# An antibody Fv against a Pseudomonadaceae phage tail assembly protein

The target is a phage tail assembly protein from Pseudomonadaceae, or possibly one domain of it.

Target sequence: MAEPLSFTLKFPFKNAAGDTISKLPIKRLKRKDISAAQTHTKDEAAMEDILVAKLLGITIEDLVEFDIADSKLATEVLREMANGGDLAAVLGRGAVAGAEAAAV

Starting Fv, numbered sequentially along each chain: VH: QVQLKESGPGLVAPSQSLSITCTVSGFSLTDGNVHWVRQPPGKGLEWLGMMLTSGLPVYNSALKSRLSISKDNSKSQVFLKMNSLQTDDTAMYYCASEVNFELIAIDYWGQGTSVTVSS VL: DIVMTQSPSSLAMSVGQKVTMNCKSSQSLLDEDDGKNYLAWYQQKPGQSPKLLIYFASNRYSGVPDRFIGSGSGTDFTLTISSVEAEDLADYFCQQTDEDPLTFGGGTKVEIK

Backbone model:
Amino acid sequence: MAEPLSFTLKFPFKNAAGDTISKLPIKRLKRKDISAAQTHTKDEAAMEDILVAKLLGITIEDLVEFDIADSKLATEVLREMANGGDLAAVLGRGAVAGAEAAAV
Amino acid sequence: QVQLKESGPGLVAPSQSLSITCTVSGFSLTDGNVHWVRQPPGKGLEWLGMMLTSGLPVYNSALKSRLSISKDNSKSQVFLKMNSLQTDDTAMYYCASEVNFELIAIDYWGQGTSVTVSS
Amino acid sequence: DIVMTQSPSSLAMSVGQKVTMNCKSSQSLLDEDDGKNYLAWYQQKPGQSPKLLIYFASNRYSGVPDRFIGSGSGTDFTLTISSVEAEDLADYFCQQTDEDPLTFGGGTKVEIK
Repeated sequence: MAEPLSFTLKFPFKNAAGDTISKLPIKRLKRKDISAAQTHTKDEAAMEDILVAKLLGITIEDLVEFDIADSKLATEVLREMANGGDLAAVLGRGAVAGAEAAAV
Repeated sequence: QVQLKESGPGLVAPSQSLSITCTVSGFSLTDGNVHWVRQPPGKGLEWLGMMLTSGLPVYNSALKSRLSISKDNSKSQVFLKMNSLQTDDTAMYYCASEVNFELIAIDYWGQGTSVTVSS
Repeated sequence: DIVMTQSPSSLAMSVGQKVTMNCKSSQSLLDEDDGKNYLAWYQQKPGQSPKLLIYFASNRYSGVPDRFIGSGSGTDFTLTISSVEAEDLADYFCQQTDEDPLTFGGGTKVEIK
């Protein structure tokens, strides 16, 4: 069985609840997640943020605290997942830049 | 009244590309998703992918290397492109809508366009 | 990928008889959070495109006659036609709507004797 994929932040931070946000397991999106986002908003950027927060298992409040470099990588992960692409490759680019290897 | 209509080439040579246009009416492509589904002759249905309202395409991972889905909201058109066709890609190709998100189901189907891959 | 298995592959019934067909998924389609089964049924009459019959396993889509009854939960689902009519000659497909790639069963062909 393949190791679970994780998203490693280049710039970890402590959220309002006091939790350190640094390495997040990636969750598969379900059709209900997409439907909920589409029902919630017609704004494309807001819809993408909802889906990114869902795939990282975090709140929108935590996501808006990301460094812009981490936000960009997180959006790339969403788009690669939707394209059926190689998530390990996308995460490998981020993990090398963040100085911590992501699990494959 | 929701309607979808596929327009495609009919006959394609092996190893060539397929392009199909889905023209929709009765809803805006910013208000509904469009799915692509194919059906080989006398066989079942295979989901190829979908175009979300946001413009994000979602693909069947088994076919991802050969598929491209795009749209033009102003023309009410969704486009399917498939590369490297082989004879087992012969099928009826459908576009279909998901306009009622609470159902999480395909609610309207086009009539389909027949594609034959033959030398 | 979630594998959808339908049985029987074909059947023939006289008008007025009860038709039962089954759909089994390789993993549960029941979402514990909302209590819904992410399964749809489609009807495809000869020479026509599919049409939605049932969503969330048991809800009839608008305009679908009461004789079409979806039931089941988890991995085992049933479509029943309580009293089949001549116009019900069609292939019937189940589809899981839980996760990508969306997958269909192989179909059940219903013929009218």

Every structure and effect described here is a computational prediction, not a measurement.

## The heavy and light contact loops

Together, heavy p.Asp31Ser and light p.Leu102Tyr are predicted to weaken binding relative to the reference, initially the starting design. Serine gives up the CDR-H1 salt bridge to target Lys42. Tyrosine in CDR-L3 still lies against target Arg31, but heavy Met50 no longer does, perhaps displaced by the ring.

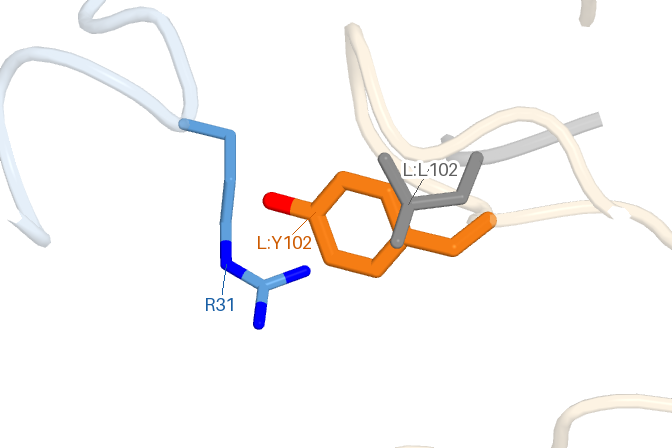
Light p.Leu102Tyr beside target Arg31, with the old side chain gray, the new one orange and target residues blue. The close-ups each come from a single predicted structure, whose polar contacts are dashed; the text follows the consensus of the predictions, so the two can differ.

Heavy p.Leu56Val with light p.Asp33Trp is a large step backward in predicted binding. The changes shorten a CDR-H2 side chain resting on target Arg79 and Ala82 and replace a CDR-L1 charge paired with target Lys32. The variant cannot be placed reliably on the target, so its contacts offer no explanation.

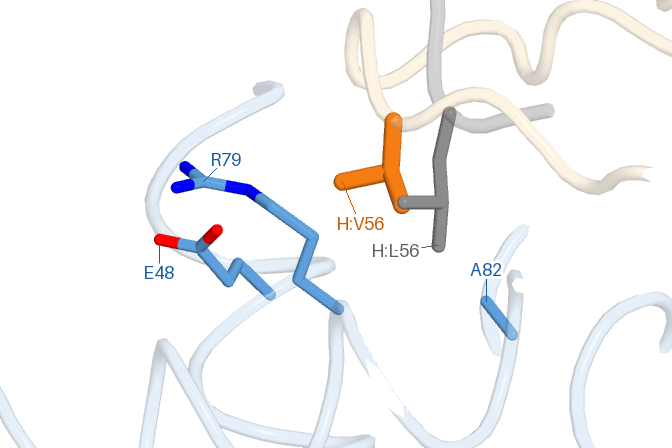
Heavy p.Leu56Val with target Glu48, Arg79 and Ala82.

With heavy p.Ser54Met and light p.Asp31Glu, the hold on the target is expected to tighten. Methionine meets target Glu44 and Met47 as serine did, but offers more nonpolar surface. The longer glutamate keeps the salt bridge to target Lys32 and adds one to Lys30, although light Asp98 sits less closely against that lysine. Either change could supply the gain, and both enter the reference.

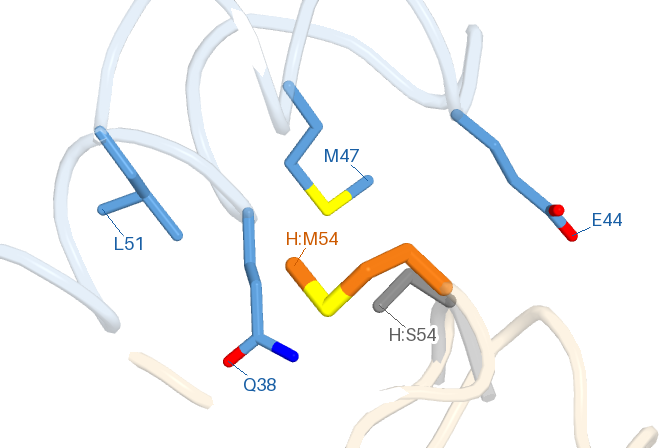
Heavy p.Ser54Met with target Gln38, Glu44, Met47 and Leu51.

## Around target Arg31 and Ala82

Introduced together, light p.Asp100Glu and p.Leu102His severely compromise predicted affinity. Position 100 loses its marginal contact with target Arg31, while histidine stays against it. That arginine also loses its contact with heavy Met50 and its backbone hydrogen bond with light Asp98, suggesting a wider disturbance of the site.

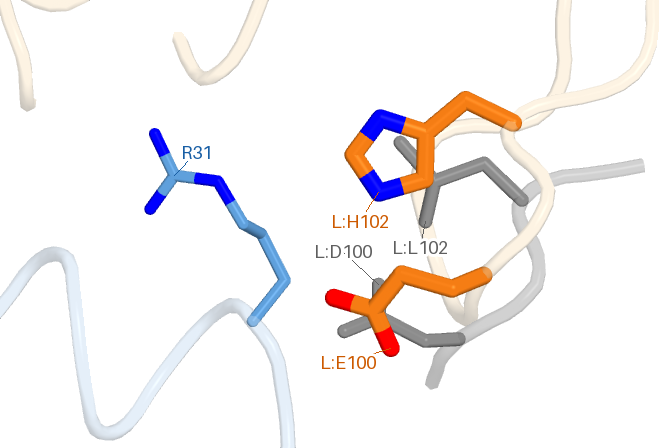
Light p.Leu102His and p.Asp100Glu around target Arg31.

Relative to the reference, heavy p.Pro57Arg with heavy p.Ile104Leu weakens the modelled association. Leucine in CDR-H3 adds target Lys32 to the existing contacts with Arg31 and Ser35, and arginine, like proline, only grazes target Ala82 and Asn83. However, the backbone hydrogen bond from heavy Tyr59 to Ala82 disappears, possibly because proline was holding CDR-H2 in shape.

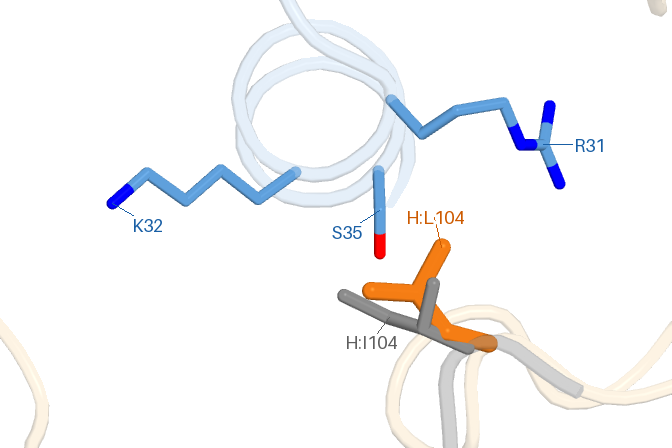
Heavy p.Ile104Leu with target Arg31, Lys32 and Ser35.

The pair heavy p.Tyr59Asn and p.Ile104Val is predicted to enhance affinity. Asparagine keeps the backbone bond to target Ala82 and forms a hydrogen bond with target Asn83, against which tyrosine merely rested. Valine retains target Arg31 but leaves Ser35. The new polar pairing is a plausible, though not isolated, source of the gain. Both changes are carried forward.

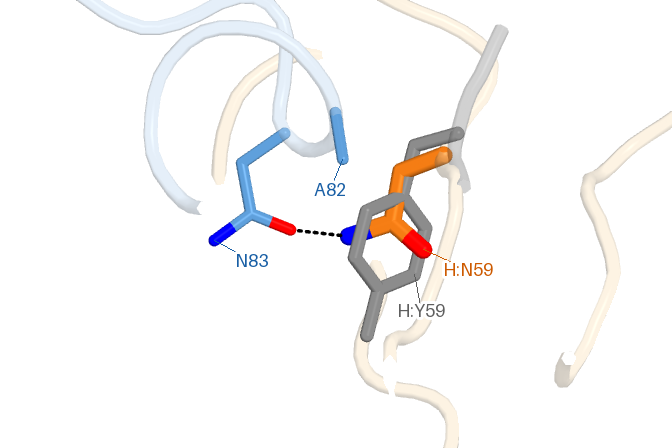
Heavy p.Tyr59Asn with target Ala82 and Asn83.

## The target helix from Lys32 to Gln38 and its surroundings

The reversions heavy p.Met54Ser and light p.Glu31Asp are predicted to weaken binding. Serine still meets target Glu44 and Met47, but aspartate reaches only target Lys32, abandoning Lys30, and light Asp33 lies less snugly against Lys32. The longer pair is thus favored in this background too.

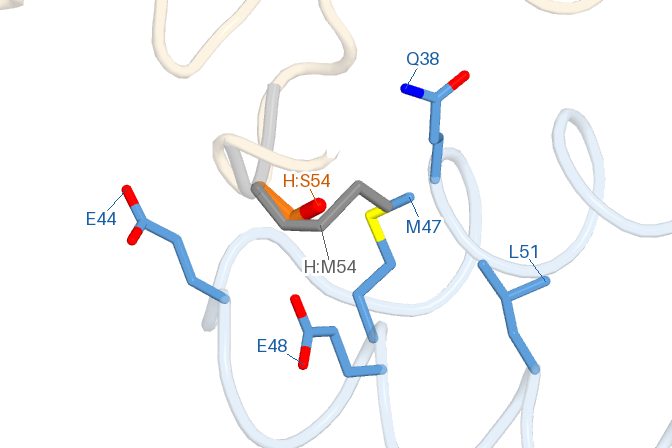
Heavy p.Met54Ser with target Gln38, Glu44, Met47, Glu48 and Leu51.

In terms of modelled binding, heavy p.Phe101Gly with light p.Tyr38Leu falls far behind the reference. Glycine preserves the backbone hydrogen bond to target Ser35 but has no side chain to cover Gln38. Leucine loses the tyrosine's contact with target Lys32, and light Glu31 lets go of Lys30. Both rings probably supply surface that the smaller residues cannot.

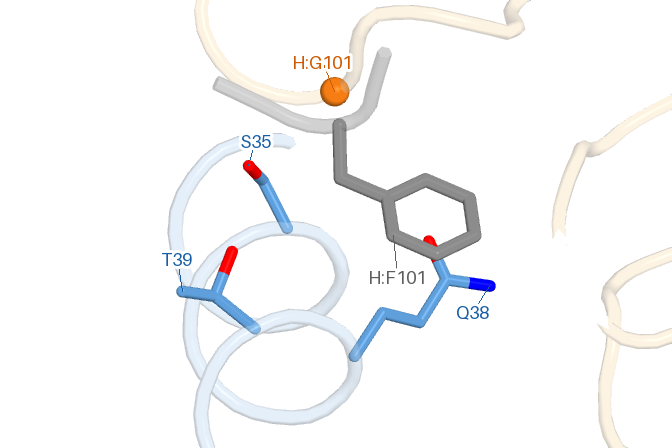
Heavy p.Phe101Gly with target Ser35, Gln38 and Thr39.

With heavy p.Asn33Asp and light p.Asp33Thr, the predicted grip stays about the same. Aspartate maintains the hydrogen bond to target Gln38, which gains another from the backbone of heavy Thr53. Threonine trades the salt bridge with target Lys32 for a hydrogen bond. Polar substitutes appear tolerable in this combination, but neither is adopted.

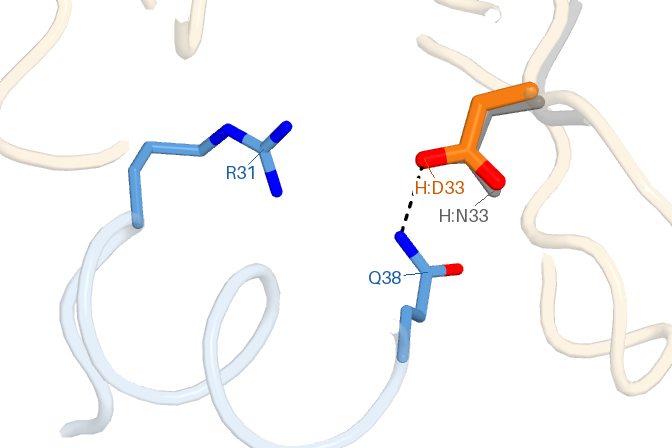
Heavy p.Asn33Asp with target Arg31 and Gln38.

Heavy p.Leu52Pro and light p.Leu102Ile together reduce computed affinity. Proline leaves target Ile34 and only brushes Gln38, while isoleucine keeps target Arg31. Heavy Met50 gains contact with Ile34 and light Glu99 pairs with target Lys30, yet heavy Val58 loses target Ala82. Removing leucine from its hydrophobic partner may be the main cost.

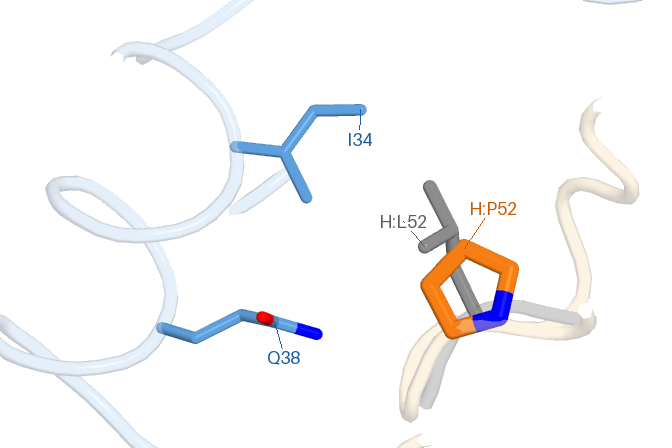
Heavy p.Leu52Pro with target Ile34 and Gln38.

Against the reference, heavy p.Thr53Pro with p.Phe101Leu weakens the predicted association. Proline lacks the threonine hydroxyl, and the hydrogen bond to target Gln38 is lost. Leucine reproduces the phenylalanine's contacts with target Ser35 and Gln38, so the missing bond is the more visible explanation.

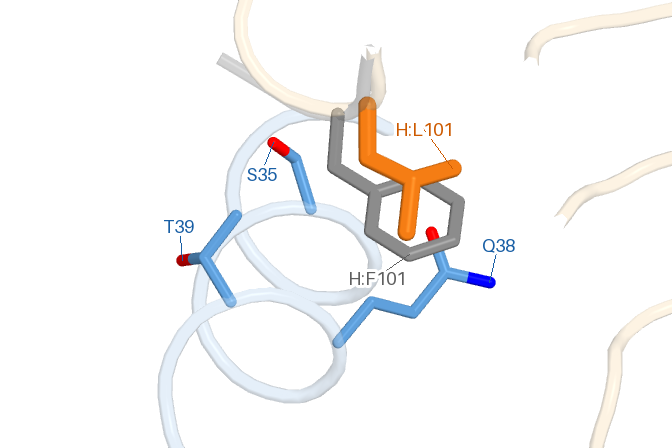
Heavy p.Phe101Leu with target Ser35, Gln38 and Thr39.

## The basic target side chains and their neighbors

The combination of heavy p.Asp31Tyr and light p.Leu102Phe is expected to lower affinity. Tyrosine lies against target Lys42 but cannot form the salt bridge. Phenylalanine keeps target Arg31, while heavy Met50 loses it and heavy Val58 loses target Ala82. Met50 has now left Arg31 with every ring tried at light 102, though not with isoleucine, which suggests crowding.

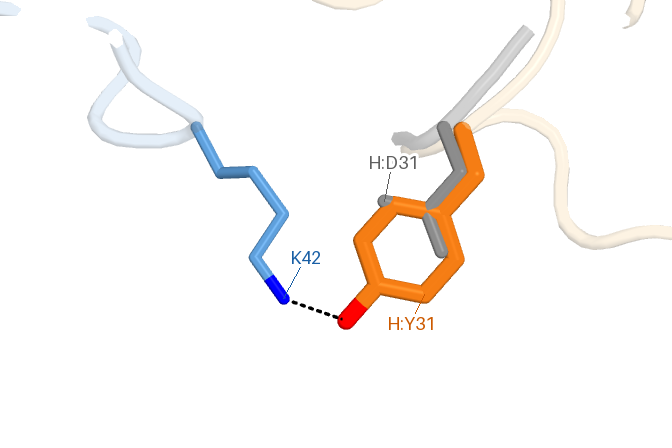
Heavy p.Asp31Tyr beside target Lys42.

Heavy p.Val104Ala with light p.Tyr38Phe weakens predicted binding. Alanine seems too short to reach target Arg31, and the backbone bond from heavy Phe101 to target Ser35 also goes. The new phenylalanine stays against target Lys32, although light Asp33 fits that lysine less closely.

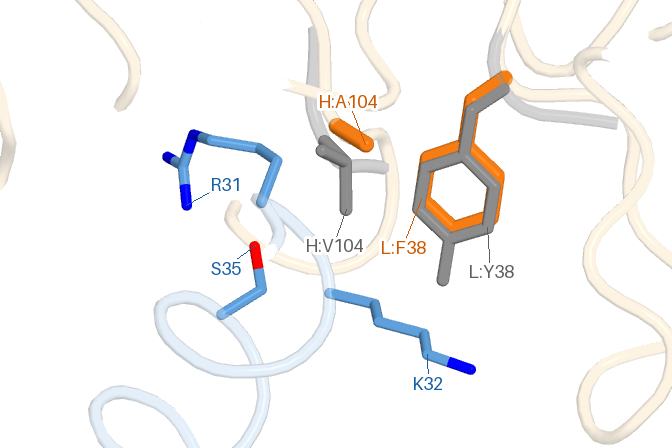
Light p.Tyr38Phe and heavy p.Val104Ala with target Arg31, Lys32 and Ser35.

Heavy p.Val58Leu, also paired with light p.Tyr38Phe, is a step backward in modelled binding. Leucine keeps target Ala82 and phenylalanine keeps target Lys32, so the contacts explain little. Light Asp33 again sits less snugly on Lys32. The tyrosine hydroxyl may help organize this site, but its removal is never tested alone.

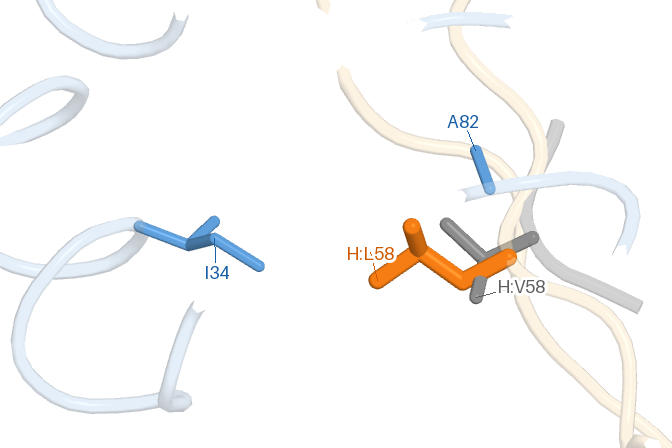
Heavy p.Val58Leu with target Ile34 and Ala82.

## CDR-H2 and the adjoining loops

With heavy p.Asn33Leu and p.Leu52Gly, the hold is expected to loosen sharply. Leucine cannot reproduce the asparagine's hydrogen bond to target Gln38, and glycine removes the side chain covering target Ile34. No dependable arrangement of the complex emerges, so these explanations rest on chemistry alone.

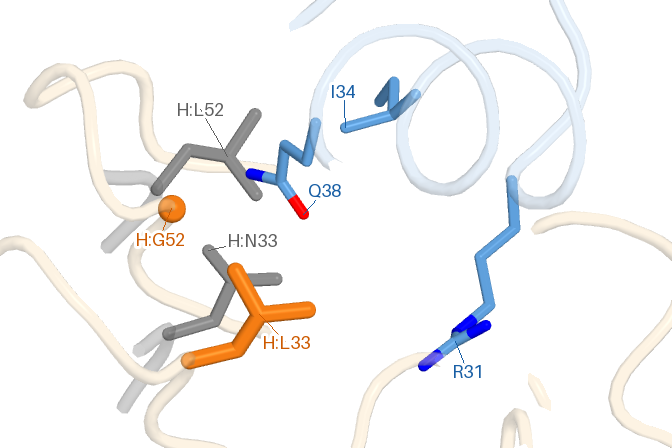
Heavy p.Asn33Leu and p.Leu52Gly with target Arg31, Ile34 and Gln38.

Introducing heavy p.Leu52Phe and p.Glu102Asp lowers predicted affinity. Phenylalanine keeps target Ile34 and adds Arg31, and the backbone of heavy Gly55 gains a hydrogen bond to target Arg79. The shorter acid in CDR-H3 gives up only a faint contact with target Ser35, remaining near Thr39. The contacts do not account for the decline.

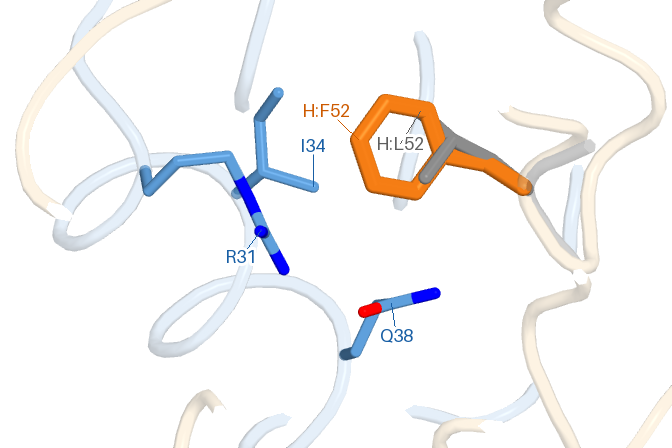
Heavy p.Leu52Phe with target Arg31, Ile34 and Gln38.

Relative to the reference, heavy p.Pro57Ile with light p.Tyr38Ile greatly weakens the computed association. Heavy Ile57 gains a backbone hydrogen bond with target Asn83, but heavy Asn59 loses its own with Ala82, echoing the earlier proline replacement. Light Ile38, like leucine before it, fails to hold target Lys32. Light Asp34 pairs with that lysine, but the bond from heavy Phe101 to target Ser35 is lost.

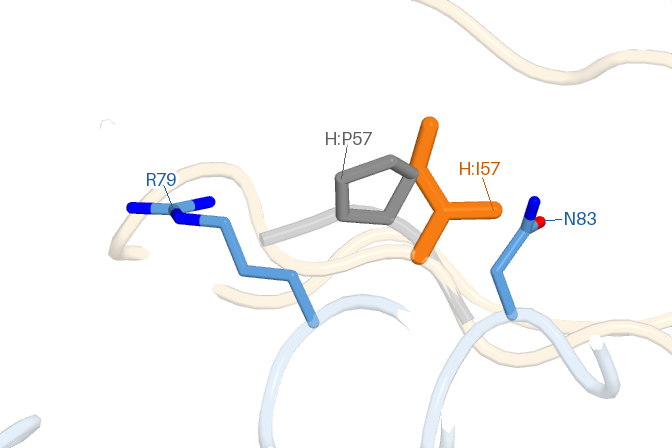
Heavy p.Pro57Ile with target Arg79 and Asn83.

Heavy p.Gly55Ser with light p.Asp100Gln is predicted to be roughly neutral for affinity. Serine exchanges a glancing contact with target Arg79 for one with Glu44. Glutamine, replacing an aspartate that only skimmed target Arg31, forms a hydrogen bond to the backbone of target Met81. This brings no clear net benefit, and neither change is kept.

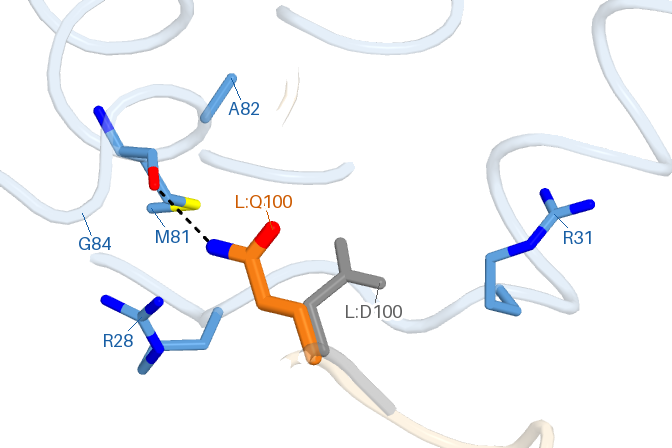
Light p.Asp100Gln with target Arg28, Arg31, Met81, Ala82 and Gly84.

## The resulting interface

The best design carries heavy p.Ser54Met, p.Tyr59Asn and p.Ile104Val with light p.Asp31Glu. It is predicted to bind better than the starting Fv, and its interface is modelled with confidence.

Final sequence: VH: QVQLKESGPGLVAPSQSLSITCTVSGFSLTDGNVHWVRQPPGKGLEWLGMMLTMGLPVNNSALKSRLSISKDNSKSQVFLKMNSLQTDDTAMYYCASEVNFELVAIDYWGQGTSVTVSS VL: DIVMTQSPSSLAMSVGQKVTMNCKSSQSLLEEDDGKNYLAWYQQKPGQSPKLLIYFASNRYSGVPDRFIGSGSGTDFTLTISSVEAEDLADYFCQQTDEDPLTFGGGTKVEIK

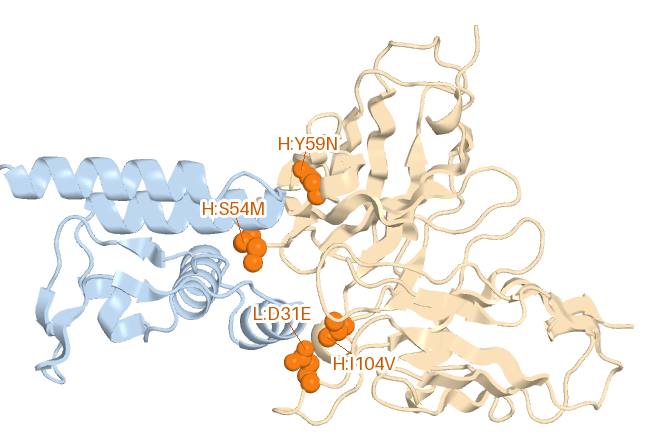
The whole final complex, with the target pale blue, the binder pale orange and side chains that differ from the start as orange spheres.

## What the target asks of a binder

Because every variant combines two changes, preferences at single positions remain inferences. The predictions favor acidic partners for the target's basic residues: light Glu31 spanning Lys30 and Lys32, light Asp98 at Lys30, heavy Glu98 at Arg31 and heavy Asp31 at Lys42. Target Lys32 is also well served by the ring of light Tyr38 and an acidic or small polar residue at light 33. Around target Arg31, they favor medium-sized, nonaromatic side chains, namely heavy Met50, heavy Val104 and light Leu102.

Along the same helix, target Ile34 suits heavy Leu52, while Gln38 suits hydrogen-bonding residues at heavy 33 and 53 and cover from heavy Phe101, whose backbone bonds to Ser35. Elsewhere in CDR-H2, the predictions favor Met54 against target Glu44 and Met47, Leu56 and Val58 near target Ala82, and Asn59 bonding to Ala82 and Asn83, apparently supported by Pro57.

They disfavor rings at light 102, aliphatic replacements for light Tyr38, proline at heavy 52 or 53, and removal of the side chain at heavy 52 or 101. Added contacts alone do not ensure better predicted binding, particularly when existing backbone hydrogen bonds are lost.